# Mutating a nanobody against a bacterial nucleotidyltransferase domain

The target is a bacterial nucleotidyltransferase domain-containing protein, possibly just one domain of it. The site combines helices, bearing both hydrophobic and acidic side chains, with neighbouring strands and loops.

Target sequence: MPEIVEKIKTDLKKSLDKIYADKLKRLILFGSYARGDARSDSDMDFLVVLDIKDSELNVYDEISRMNDDVYDLVLEHEVTISVVPISEEKYQYSIMPFIVNARNEGIAA

Starting nanobody: QVQLQESGGGLVQAGGSLRLSCAVSGIFIFLYQMYWYRQAPGKQRELVAIISPNGKVRYADSAKGRFTISRDNTKNTVYLQMDNLKPEDTAVYYCNAKFLILSYWGQGTQVTVSS

Predicted starting complex, target first:
Amino acid sequence: MPEIVEKIKTDLKKSLDKIYADKLKRLILFGSYARGDARSDSDMDFLVVLDIKDSELNVYDEISRMNDDVYDLVLEHEVTISVVPISEEKYQYSIMPFIVNARNEGIAA
Amino acid sequence: QVQLQESGGGLVQAGGSLRLSCAVSGIFIFLYQMYWYRQAPGKQRELVAIISPNGKVRYADSAKGRFTISRDNTKNTVYLQMDNLKPEDTAVYYCNAKFLILSYWGQGTQVTVSS
């Protein structure tokens, strides 16, 4: 795992811990960076698993809550970062391909 | 089919201005975080500006005070106004649209600033 990826994982985790505290259940790096086949134009993709009921989780609200911290990291490290907020229920039981891949290949931060 | 088409690049004298456009088809940008990046020959791609779906903006230090990112969701287009251009702004400029796992890139437009 390249040093920059570890730095971003650590910094993002710190920021999200401040925002969510006990509601942050998991932070999972997935996609090309987790597989080790990222290209220079690849996004660094993170699942943000939250202790919020799936019926109450508004994706736009959660992305908006995280955006300032994510943008700071993108600017500092010049790596495109995507955050995907989901419920613990969806992380555990969803059959959507990218969630299945994150469960199987993802790297916890 | 999603397509991001940059335009508005060209040759300009130092101190001049250019307005880049990124016209998007195949998706509606109102959900998307929109970015401008640039890449000079032999250098790594660098972020220039960000605009969120709700219009919050952030800029790289090299762009602050000279560049302005904006979006027009009704035209499905993002802009980069570049003022007081310097030779070091010479690069290919790319737009990028991102939402959740979705990420789309344009082909780029060349900006050349002569001294």

Numbering is sequential along each chain, with no antibody scheme. All structures and binding effects here come from calculation, not experiment. Each step mutates the nanobody that is the running best and is compared with it.

## Step 1: arginine 58 to lysine

In CDR2, Arg58 forms salt bridges with the target's Asp68 and Asp72, hydrogen-bonds to the Asp68 backbone and lies against Tyr71. Lysine is predicted to reduce affinity. No reliable pose emerges; perhaps a single amine cannot replace the broader guanidinium group in these surroundings.

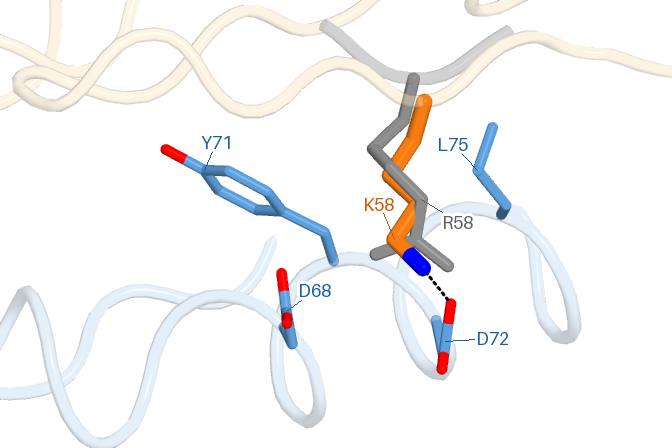
Arginine 58 to lysine near Asp68, Tyr71 and Asp72, with the old side chain gray, the new one orange and target residues blue. The close-ups each come from a single predicted structure, whose polar contacts are dashed; the text goes by what most predictions agree on, which may be fewer bonds.

## Step 2: serine 52 to glutamate

Ser52, also in CDR2, only grazes the target's Asn67 and Tyr71. The mutation is predicted to destabilize the complex severely. The pose is uncertain, but a larger, acidic side chain may be crowded here or repelled by the target's Asp68.

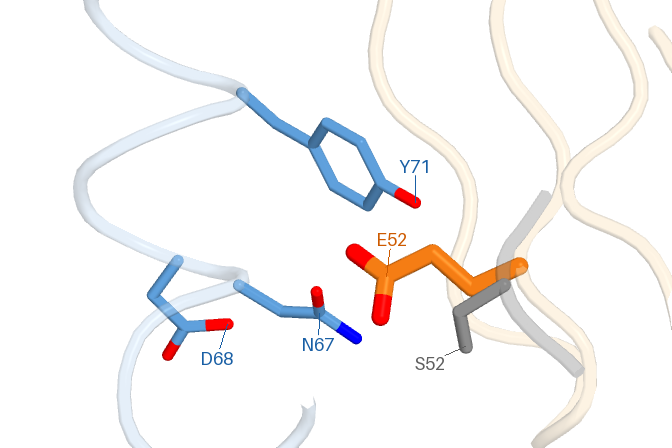
Serine 52 to glutamate beside target Asn67, Asp68 and Tyr71.

## Step 3: leucine 100 to isoleucine

Leu100 in CDR3 rests on the target's Val59 and Val84. Isoleucine comes out far behind in the prediction, with no dependable pose. Since the two are isomers, shape probably matters as well as hydrophobicity.

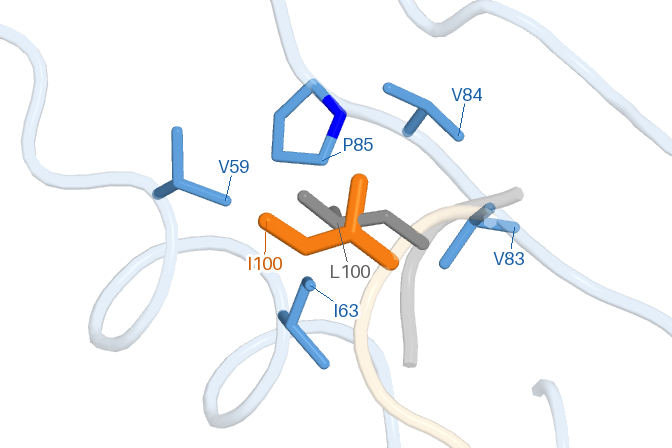
Leucine 100 to isoleucine among target Val59, Ile63 and Val84.

## Step 4: phenylalanine 99 to isoleucine

Next door, Phe99 leans on the target's Tyr60. Replacing it is predicted to be highly damaging. The model cannot place this variant confidently, though lost aromatic contact is a plausible cause.

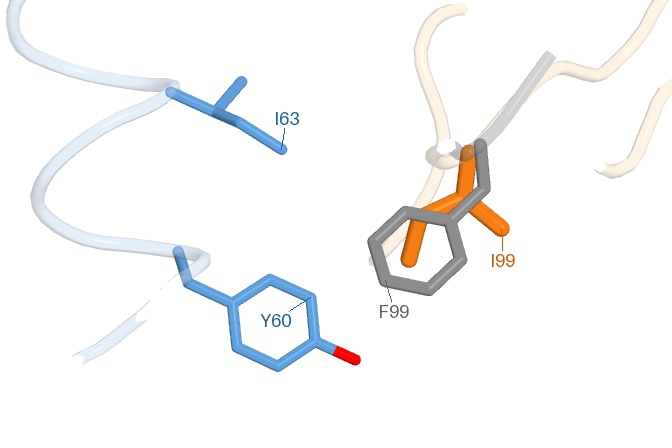
Phenylalanine 99 to isoleucine near target Tyr60 and Ile63.

## Step 5: serine 52 to threonine, tyrosine 59 to tryptophan

Ser52 skims the target's Asn67 and Tyr71, while CDR2's Tyr59 brushes Leu75. The pair is predicted to be deleterious. Thr52 now meets Tyr71, Trp59 stays peripheral, and the nanobody's Arg58 and Leu100 reach Leu75 and Ile63, respectively. These gains do not explain the setback.

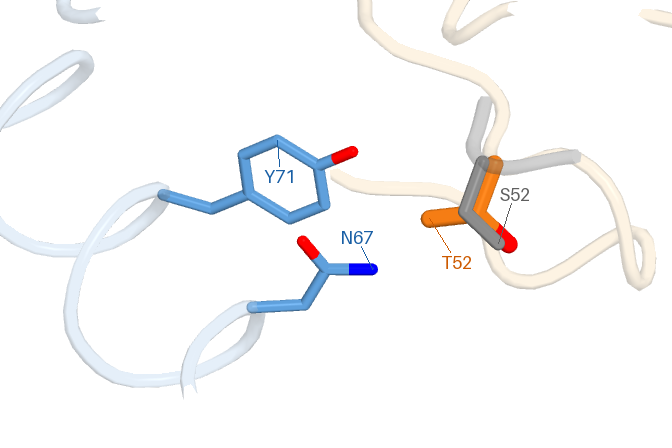
Serine 52 to threonine beside target Asn67 and Tyr71.

## Step 6: arginine 58 to lysine, lysine 98 to arginine

Arg58 bridges the target's Asp68 and Asp72; Lys98 in CDR3 pairs with Asp43 and touches Thr80. The double swap is expected to reduce affinity, and its pose is unresolved. Arg98 apparently fails to offset the predicted cost of Lys58.

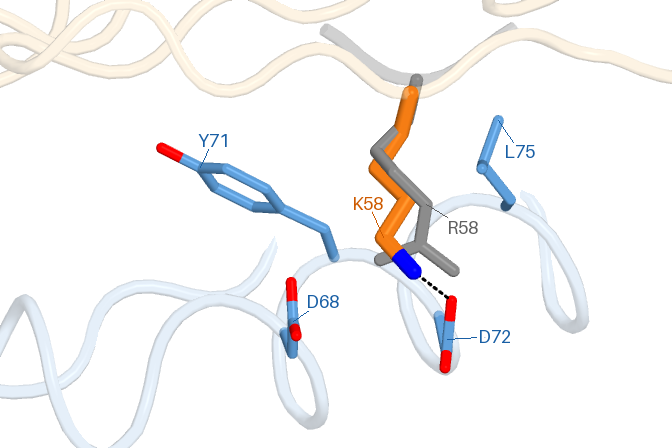
Arginine 58 to lysine facing target Asp68, Tyr71 and Asp72.

## Step 7: leucine 31 to serine, tyrosine 35 to phenylalanine

In CDR1, Leu31 contacts the target's Tyr60, and Tyr35 just reaches Tyr71 and Ile81. Together the mutations are predicted to be neutral. Ser31 still touches Tyr60 and Phe35 has no persistent contact, suggesting that neither original side chain is essential. The starting design remains the running best.

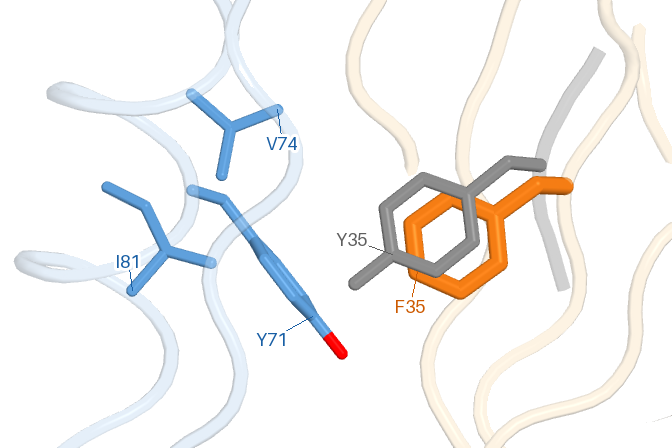
Tyrosine 35 to phenylalanine near target Tyr71, Val74 and Ile81.

## Step 8: asparagine 54 to glutamate

Asn54 in CDR2 has no lasting contact with the target. Glutamate is predicted to stabilize the complex and joins the running best. It hydrogen-bonds to the target's Ser64, probably thanks to its longer reach. Meanwhile, the nanobody's Arg58 trades its backbone hydrogen bond to Asp68 for contact with Leu75.

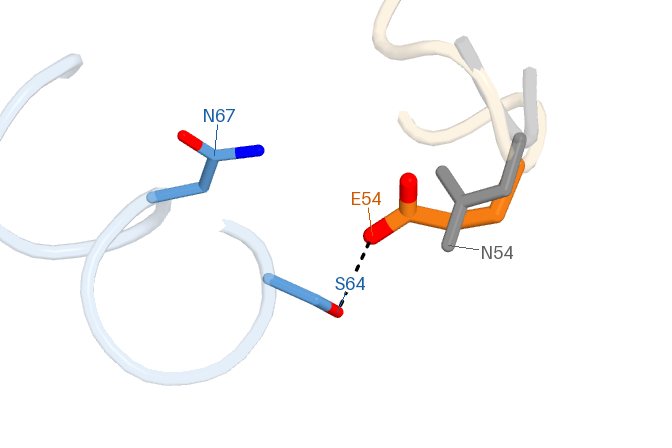
Asparagine 54 to glutamate beside target Ser64 and Asn67.

## Step 9: serine 52 to phenylalanine

Ser52 now sits against the target's Tyr71. Phenylalanine is expected to reduce affinity sharply. Its ring lies on Asn67 instead, and contacts shift around it: the nanobody's Gln33 stops packing against Tyr71, and Arg58 leaves Leu75. All three replacements at 52 are larger than serine, so space is probably limited.

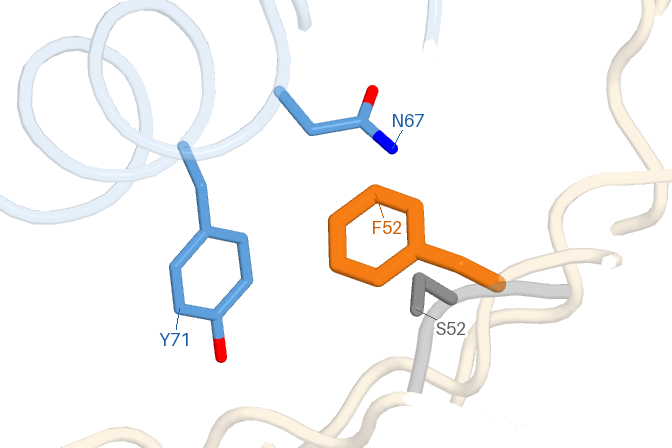
Serine 52 to phenylalanine near target Asn67 and Tyr71.

## Step 10: leucine 100 to valine

Leu100 here spans the target's Val59, Ile63 and Val84. Valine comes out behind in the prediction. It keeps only Val84, and the neighbouring Ile101 loses the target's Phe30. Like isoleucine, valine branches close to the backbone, which may fit this patch poorly.

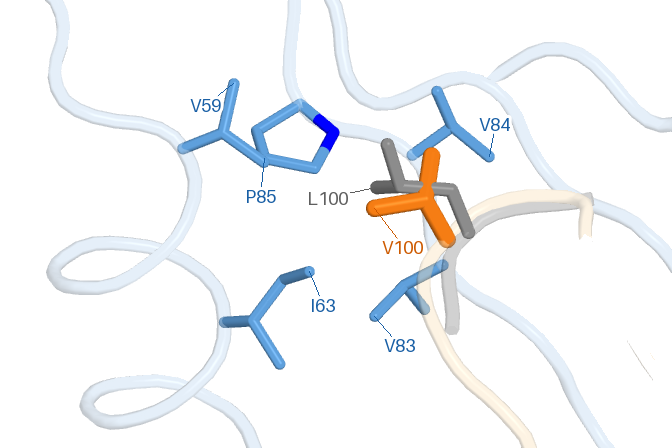
Leucine 100 to valine among target Val59, Ile63 and Val84.

## Step 11: isoleucine 50 to serine

Ile50 in CDR2 presses against the target's Tyr71. The mutation is predicted to be strongly deleterious and yields no trustworthy pose. A small polar side chain presumably leaves the ring poorly covered.

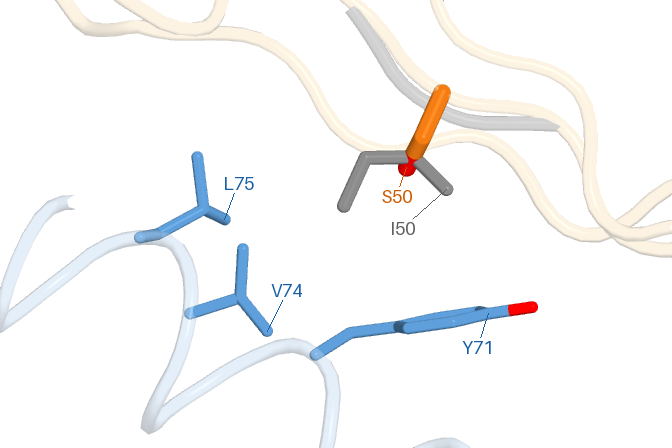
Isoleucine 50 to serine, overlaid on the earlier design's pose, near target Tyr71, Val74 and Leu75.

## Step 12: glutamate 54 to serine, leucine 100 to glycine

Glu54 hydrogen-bonds to the target's Ser64, and Leu100 covers Val59, Ile63 and Val84. Shortening both is predicted to destabilize the complex greatly. The pose is unclear, and either loss could contribute.

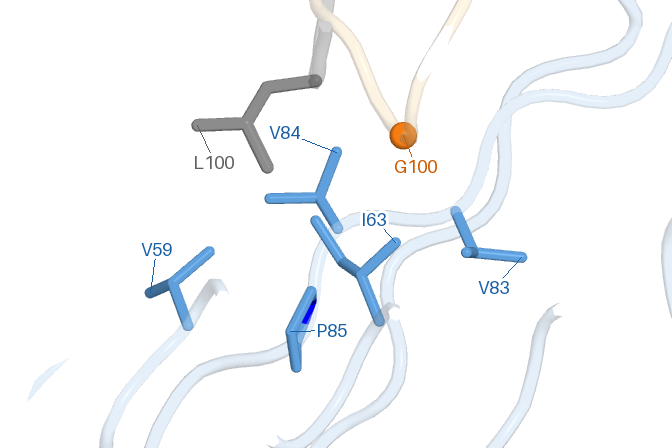
Leucine 100 to glycine near target Val59, Ile63 and Val84.

## Step 13: leucine 31 to glutamine, arginine 58 to valine

Leu31 touches the target's Tyr60, while Arg58 engages Asp68, Asp72, Tyr71 and Leu75. The prediction puts this variant far behind, without a settled pose. Losing the positive charge at 58 is the likelier cause, though it is not tested alone.

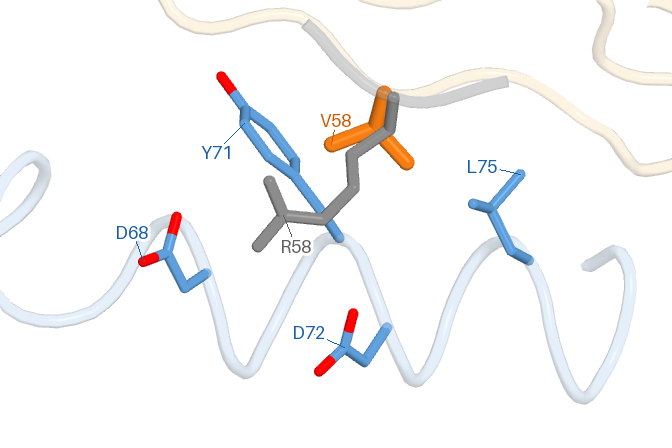
Arginine 58 to valine facing target Asp68, Asp72, Tyr71 and Leu75.

## Step 14: proline 53 to threonine, arginine 58 to lysine, phenylalanine 99 to glutamate

CDR2's Pro53 lightly touches the target's Asn67 and Tyr71, Arg58 holds Asp68 and Asp72, and Phe99 lies on Tyr60 and Ile63. The combination is predicted to be very damaging. No convincing pose results. A charge against Phe99's hydrophobic partners could be costly, but the three effects cannot be separated.

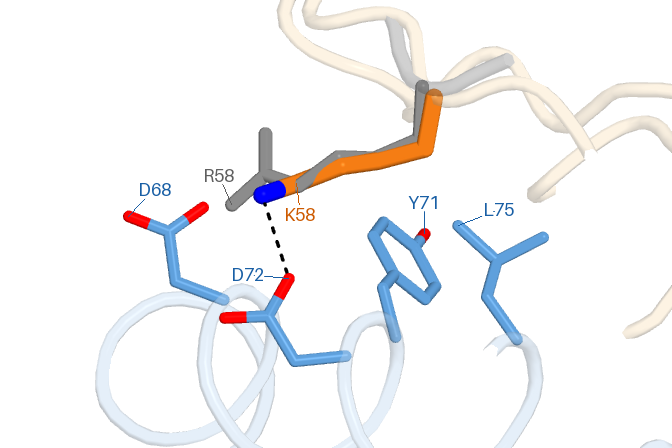
Arginine 58 to lysine near target Asp68, Tyr71 and Asp72.

## Step 15: methionine 34 to tyrosine, lysine 98 to arginine

Met34 in CDR1 makes no consistent target contact; Lys98 engages the target's Asp43 and Thr80. This pair is expected to enhance affinity, and both mutations are carried forward. Arg98 keeps the salt bridge and Thr80 contact and adds a hydrogen bond to Ser82, which suits its several donor groups. Tyr34 has no steady partner on the target but could contribute indirectly.

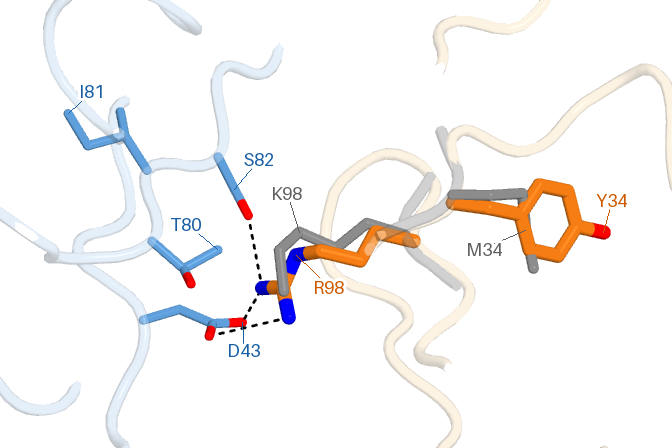
Lysine 98 to arginine and methionine 34 to tyrosine, with target Asp43, Thr80 and Ser82.

## Step 16: glutamine 33 to glutamate, arginine 58 to lysine, isoleucine 101 to leucine

Gln33 in CDR1 hydrogen-bonds to and lies against the target's Tyr71, Arg58 bridges Asp68 and Asp72, and Ile101 in CDR3 contacts the target's Phe30 and Phe98. The trio is predicted to be advantageous and enters the running best.

Glu33 and Lys58 preserve their predecessors' contacts, while Leu101 adds Asp45 and Val84. The nanobody's Ile50 gains Leu75, Glu54 bonds to Asn67, and Lys56 exchanges its Asp68 salt bridge for a hydrogen bond to the Ser64 backbone. Fuller packing at 101 may help, but no mutation is isolated. Lys58, predicted to be harmful alone in step 1, may depend on its surroundings or simply be outweighed.

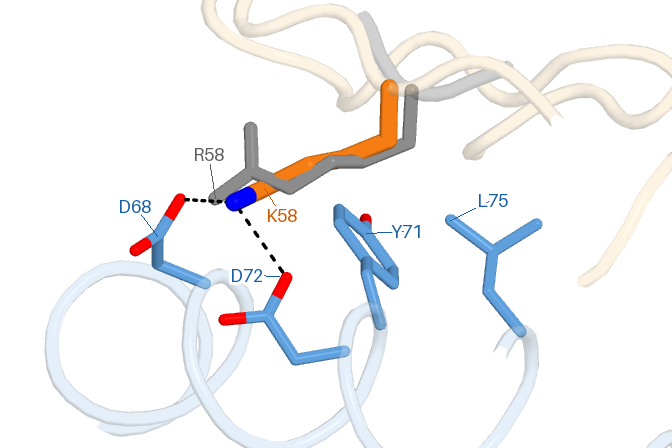
Arginine 58 to lysine alongside target Asp68, Asp72, Tyr71 and Leu75.

## Step 17: leucine 101 to tryptophan

Leu101 nestles among the target's Phe30, Asp45, Val84 and Phe98. Tryptophan is predicted to destabilize the complex. It retains only Val84 and Phe98, and the nanobody's Ile50 loses Leu75, suggesting that the indole is too bulky to seat well.

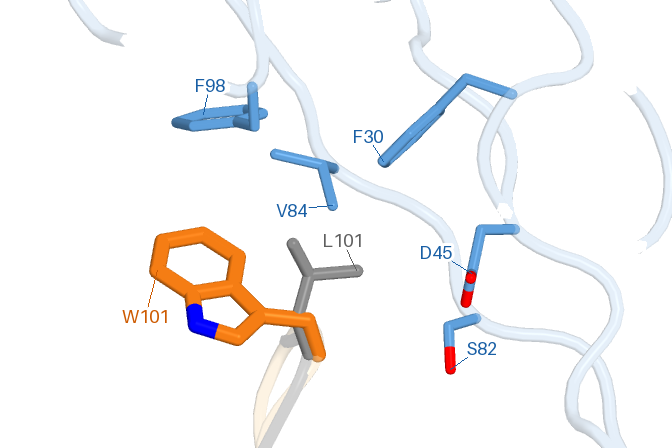
Leucine 101 to tryptophan among target Phe30, Asp45, Val84 and Phe98.

## The resulting design

The best design comes from step 16 and carries Glu33, Tyr34, Glu54, Lys58, Arg98 and Leu101. It comes out far ahead of the start in the prediction, with a confidently modelled interface.

Final nanobody: QVQLQESGGGLVQAGGSLRLSCAVSGIFIFLYEYYWYRQAPGKQRELVAIISPEGKVKYADSAKGRFTISRDNTKNTVYLQMDNLKPEDTAVYYCNARFLLLSYWGQGTQVTVSS

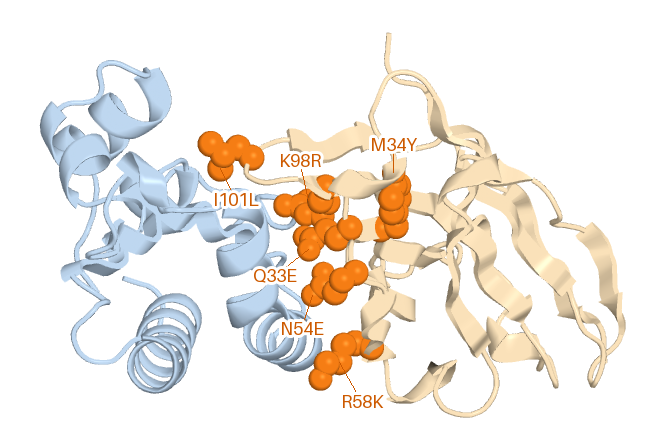
The whole final complex, with the target pale blue, the nanobody pale orange and side chains that differ from the start as orange spheres.

## What this target wants

The predictions favor a closely fitted hydrophobic CDR3: phenylalanine at 99 against the target's Tyr60, leucine at 100 across Val59, Ile63 and Val84, and a leucine-sized side chain at 101 between the target's Phe30 and Phe98. On the helical face, they favor hydrophobic Ile50 and small Ser52 beside the target's Tyr71, which also hydrogen-bonds to nanobody position 33.

Around these patches, the favored designs place positive charge at 58 for the target's Asp68 and Asp72, and at 98 for Asp43, where arginine also reaches Ser82. Glutamate at 54 supplies hydrogen bonds to the target's Ser64 and Asn67.

The predictions argue against enlarging 52, putting serine at 50, removing the ring at 99, shortening leucine or moving its branch at 100, and placing tryptophan at 101. Even exchanging arginine for lysine at 58 needs judging in context.